# Side-chain substitutions in a minibinder against a GRF-like zinc ribbon protein

The starting design was a 63-residue helical minibinder directed at a GRF-like zinc ribbon domain-containing protein from Aspergillus.

Target: MDIQLAIKEETDSHALSWAIKSPPACLRCGNPSTILSYTRPENPLGNGGRPYYKCPCGEFCCFGDMRGVHSTNPHCYCSDFKLSKRQIAGWNNNQRVPRAIHYVCADGGCDFYDYELDEHGQVRIFQGPILHPEAMARMGF

Starting design: DILEYLAGNPRFMELFRRLARERKRRYEAARAAGLSGEEVPETPDDPFVASMARVLRRQDAGI

The binder's helix 2 lay against target Tyr77, Phe81, Tyr113 and Tyr115, with its Arg23 and Lys24 forming salt bridges to target Asp111 and Asp114. Helix 3 and the tail covered target Phe60 and Tyr113 and hydrogen-bonded to nearby backbone and side chains.

All structures and outcomes here were computed, and none was measured in a laboratory. Each mutant was made from, and compared with, the best design so far, called the reference. Residues belong to the binder unless marked as the target's.

## Mutant 1: D60L

D60L brought a large predicted loss in complex formation. Asp60, in helix 3, had rested against target Ala89 and hydrogen-bonded to target His102, Tyr113 and the Gly90 backbone. With leucine, no reliable pose emerged. Leucine is similar in size but cannot accept hydrogen bonds, so the site probably needed the polar carboxylate.

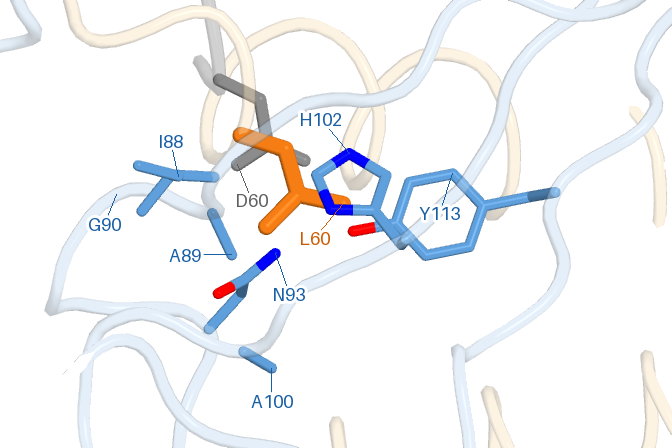
D60L overlaid on the earlier pose near target Ala89, Gly90, His102 and Tyr113, with the old side chain gray, the new one orange and target residues blue. The close-ups each come from a single predicted structure, whose polar contacts are dashed; the text counts only contacts that most of the models share.

## Mutant 2: R54P

R54P ranked about equally with the reference for predicted binding. Proline kept the contacts that arginine had made from helix 3 to target Leu27 and Glu59, while others shifted across the interface. Proline usually strains a helix, but here any cost was apparently small or offset.

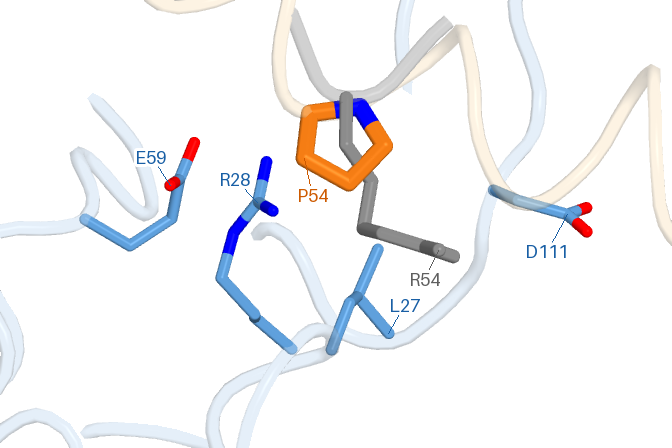
R54P beside target Leu27, Arg28 and Glu59.

## Mutant 3: E14A

Following E14A, modelled binding was essentially unchanged. Neither glutamate nor alanine at this helix 2 position touched the target consistently, which probably explains why the charge was dispensable.

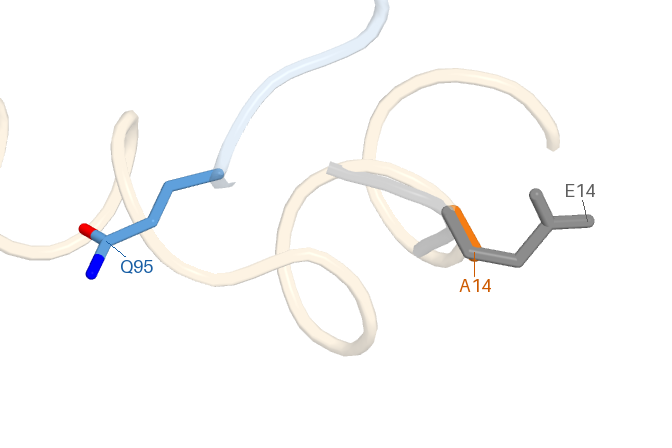
E14A with target Gln95.

## Mutant 4: G62A

Predicted affinity after G62A stood level with that of the reference. In the tail, alanine kept glycine's backbone hydrogen bond to target Asn43, added one to target Asn47 and touched target Leu45. However, Ala61 lost its own bond to that same Asn47, suggesting that contacts had largely been redistributed.

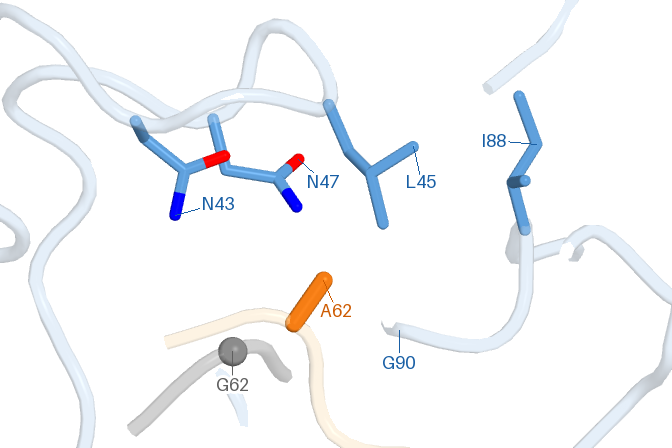
G62A near target Asn43, Leu45 and Asn47.

## Mutant 5: R23W

The computed consequence of R23W was a large loss of binding. From helix 2, Arg23 had lain against target Tyr77 and engaged target Asp111 through both a salt bridge and a backbone hydrogen bond. The mutant could not be placed with confidence. A rigid, neutral indole was presumably a poor replacement for a flexible cation beside an acidic residue.

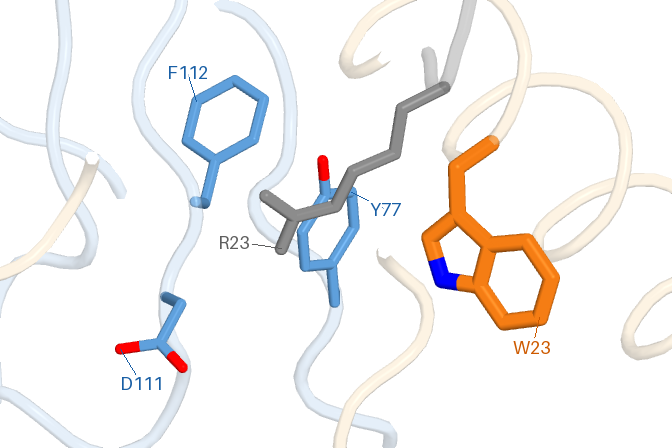
R23W near target Tyr77, Asp111 and Phe112.

## Mutant 6: Q59L

Q59L ranked above the reference for predicted binding. Gln59, in helix 3, had only grazed target Leu45 and Asn92, whereas leucine settled against target Asn93. Arg57 also gained contact with target Leu27 and a hydrogen bond to the target Gly108 backbone. Leucine favors helices and offers a nonpolar surface, so it may have seated helix 3 more firmly. This mutant became the reference.

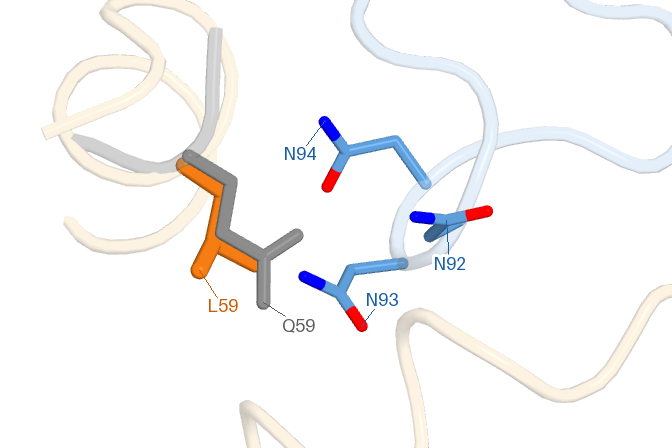
Q59L beside target Asn92, Asn93 and Asn94.

## Mutant 7: R57L

Following R57L, the complex showed impaired binding in the model. Arg57 had reached from helix 3 to target Leu27, Phe60 and Cys61, hydrogen-bonding to the backbone of target Phe60, Cys61 and Gly108. Leucine touched only target Val104. The loss probably reflected both its shorter reach and its inability to donate side-chain hydrogen bonds.

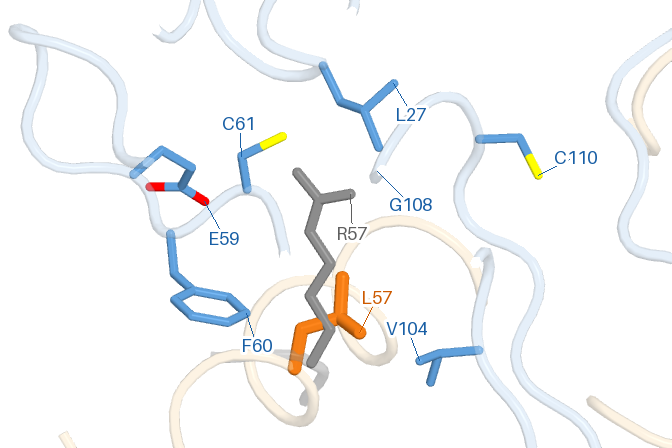
R57L among target Leu27, Phe60, Cys61, Val104 and Gly108.

## Mutant 8: T43V

T43V left expected affinity level with that of the reference. Thr43, in the loop before helix 3, had scarcely reached target Asp111. The similarly shaped but nonpolar valine met target Tyr77, while Arg23 lost contact with that ring. One contact may simply have replaced the other.

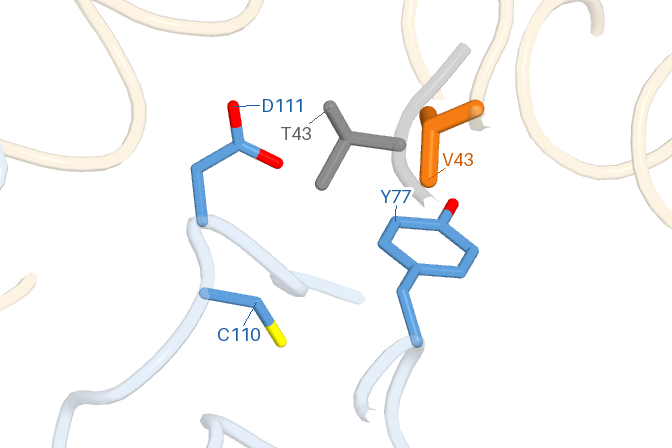
T43V near target Tyr77 and Asp111.

## Mutant 9: L56W

L56W produced a predicted loss in complex formation. Leu56, in helix 3, had rested on target Tyr113. Tryptophan kept this contact and reached target Arg96, but Ala53 lost target Tyr113, and Arg57 lost target Leu27 and Cys61. The bulky ring may have nudged its neighbors out of position.

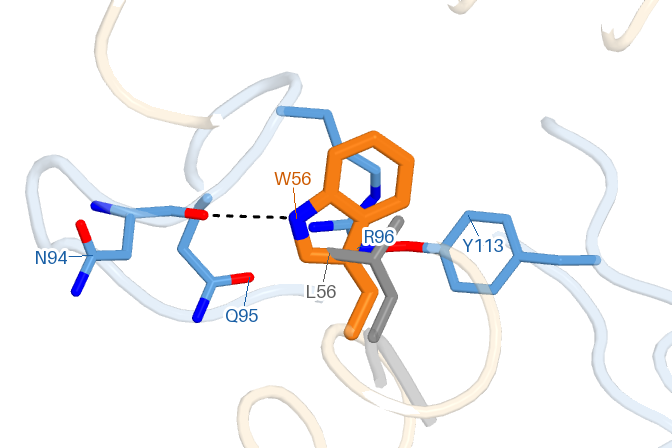
L56W near target Arg96 and Tyr113.

## Mutant 10: Y27I

Against the reference, Y27I ranked lower for predicted binding. Isoleucine still touched target Tyr77 from helix 2, as tyrosine had, but Arg23 lost that ring and Arg57 lost its packing against target Phe60. New hydrogen bonds elsewhere did not compensate. The branched side chain probably fitted this aromatic patch less well than tyrosine's flat ring.

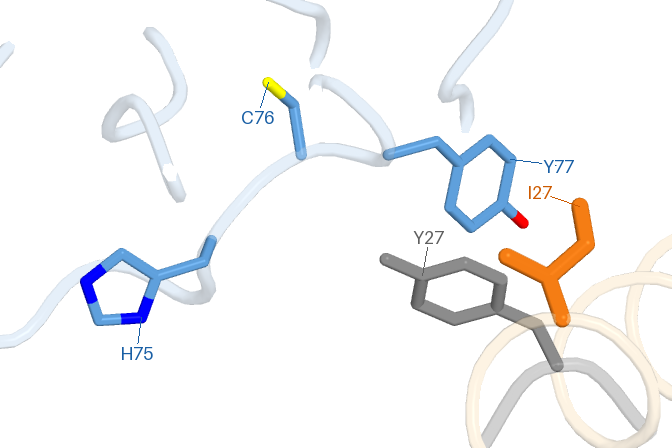
Y27I beside target His75, Cys76 and Tyr77.

## Mutant 11: R17M

Modelled binding was about the same following R17M. Methionine preserved arginine's contact from helix 2 to target Tyr115 and added target Val97 and Val123, while Arg54 lost a salt bridge to target Glu59. Position 17 appeared to need no charge when a long, flexible chain was retained.

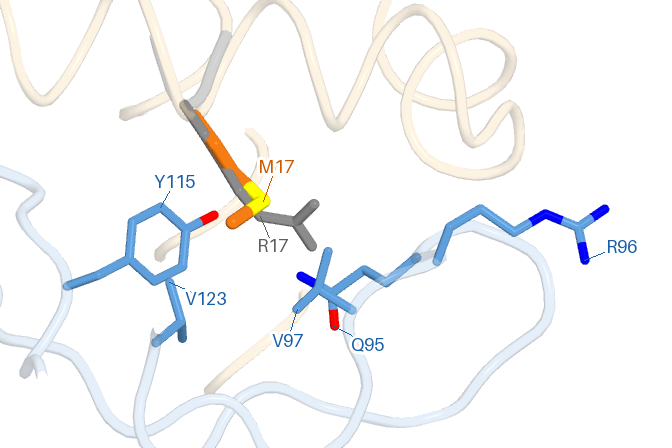
R17M near target Val97, Tyr115 and Val123.

## Mutant 12: G8N/M13L

Predicted affinity after G8N/M13L stood above that of the reference. Gly8 in helix 1 and Met13 in helix 2 had made only marginal contact with the target. Both replacements engaged target Arg96, Asn8 by a hydrogen bond and Leu13 by packing, a pairing suited to arginine's polar tip and aliphatic stem.

Elsewhere, Ser36 and Gly37 met target Ser79 and Arg57 gained a salt bridge to target Glu59, although some helix 3 contacts lapsed, including the bond from Asp60 to target Gly90. Neither substitution was tested alone, so the credit could not be divided. Both joined Q59L in the new reference.

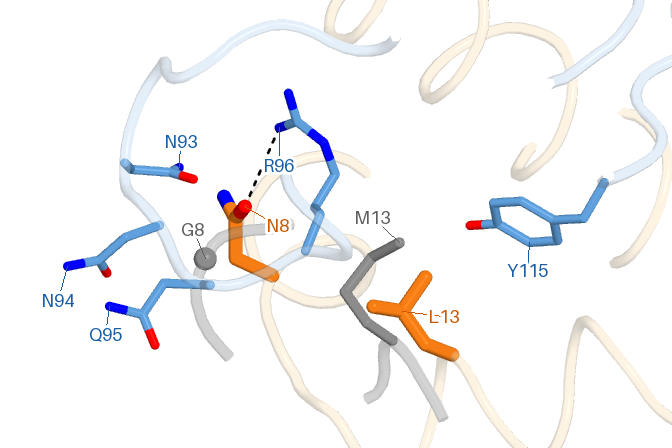
G8N/M13L near target Asn93, Gln95, Arg96 and Tyr115.

## Mutant 13: Y27W

The predicted effect of Y27W on complex formation was a loss. Tryptophan extended the contact with target Tyr77 to target Cys76 and Phe81. However, Ser36 and Gly37 left target Ser79, and Arg57 lost its salt bridge. Since isoleucine had also fared worse, the site seemed to favor tyrosine's particular shape or hydroxyl over added contact area.

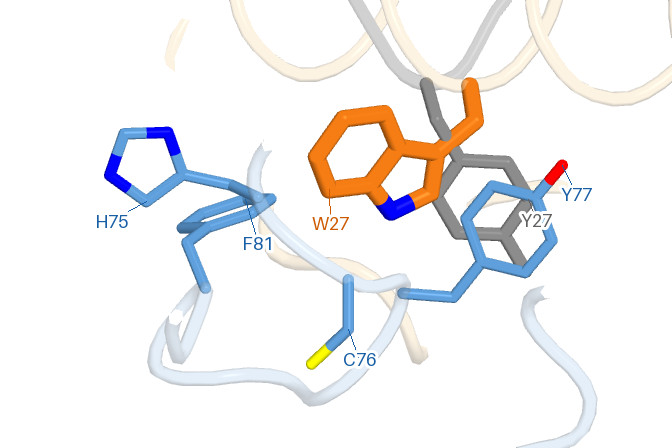
Y27W against target Cys76, Tyr77 and Phe81.

## Mutant 14: R31W/L56V

R31W/L56V ranked far below the reference for predicted binding. Arg31, in helix 2, had hydrogen-bonded to target His75 and lain against target Phe81, while Leu56 had covered target Tyr113. No dependable pose remained. Tryptophan removed a flexible hydrogen-bond donor, and valine is shorter and less suited to helices than leucine. Either or both could have been responsible.

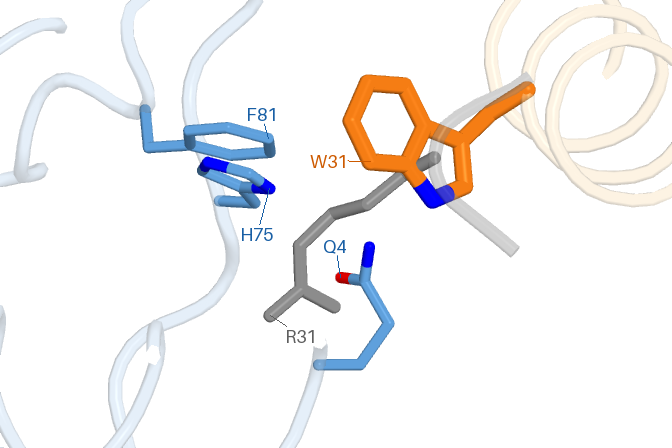
The R31W substitution near target His75 and Phe81.

## Mutant 15: R57H/R58Q

Following R57H/R58Q, modelled binding was severely impaired. Both helix 3 arginines had formed salt bridges with target Glu59. Their replacements still touched target Phe60, and His57 kept target Val104, but the salt bridges vanished, as did the hydrogen bonds from position 57 to the target backbone. Together with R57L, this suggested a need for arginine's reach and charge, although the share due to R58Q was unresolved.

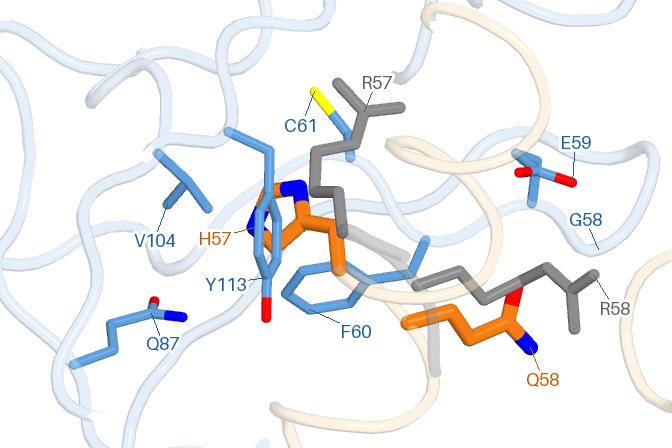
R57H/R58Q near target Glu59, Phe60 and Val104.

## Mutant 16: R17L/K24I

Expected affinity after R17L/K24I stood far below that of the reference, and the pose was uncertain. Along helix 2, Arg17 had touched target Tyr115, and Lys24 had paired with target Asp114. The tolerance of R17M made the lost lysine salt bridge a plausible cause, but branched leucine need not behave like methionine, and neither substitution was isolated.

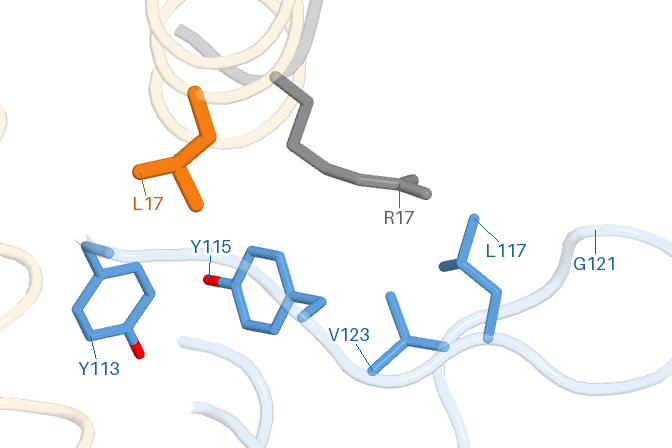
The R17L substitution overlaid on the earlier pose near target Tyr113, Tyr115 and Val123.

## Mutant 17: E38L

E38L brought a predicted loss of binding. Glu38, in the loop after helix 2, had touched target Ser79. Leucine found no stable partner, and Ser36 also lost its contact with that serine. A polar residue may have helped hold this loop against the target, though the contacts did not establish how.

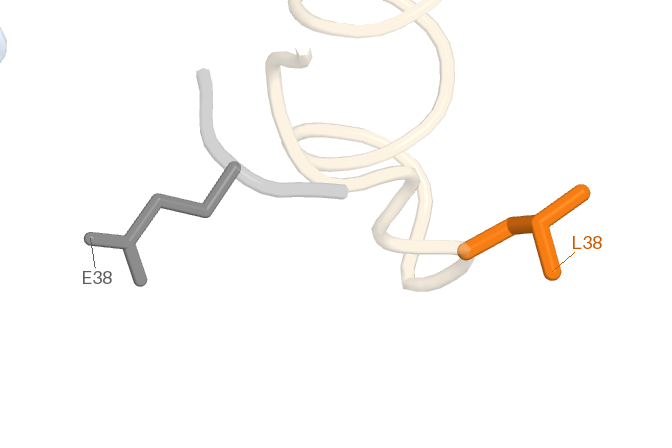
E38L, with the old binder overlaid on the new pose and no target residue close enough to draw.

## The final design and what the target favors

The best design overall was mutant 12, carrying G8N/M13L/Q59L. It ranked far above the start for predicted binding, with a confidently modelled interface.

Final design: DILEYLANNPRFLELFRRLARERKRRYEAARAAGLSGEEVPETPDDPFVASMARVLRRLDAGI

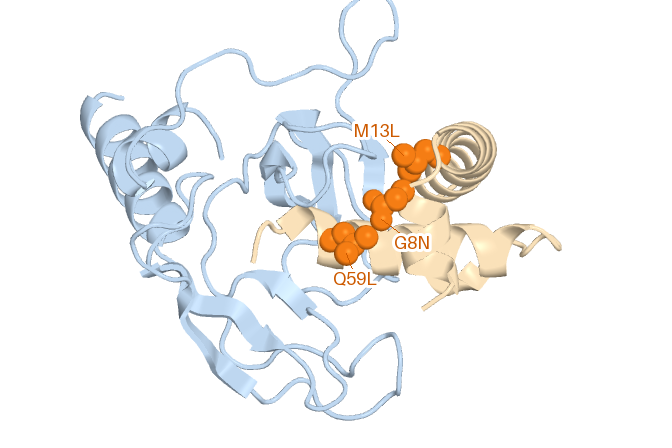
The final complex, with the target pale blue, the binder pale orange and side chains that differ from the start shown as orange spheres.

The predictions favored keeping the charged anchors: Arg23 opposite target Asp111, Arg57 reaching target Glu59 and the nearby backbone, and Asp60 bonding to target Tyr113 and, in the final model, pairing with target Arg96. Lys24 at target Asp114, Arg31 at target His75 and Arg58 at target Glu59 also seemed worth keeping, though each was changed only alongside another residue. Close packing was best served by tyrosine at 27 against target Tyr77 and leucine at 56 against target Tyr113, while glutamate was preferred to leucine at 38.

The predicted gains came from positions that had hardly touched the target. A polar Asn8 and the nonpolar Leu13 and Leu59 all ended up around target Arg96. Positions 14, 17, 43, 54 and 62 each tolerated a substitution without benefit. The predictions argued against replacing charged anchors with hydrophobic residues, and against enlarging well-fitted side chains to tryptophan, whose extra contacts came with losses elsewhere.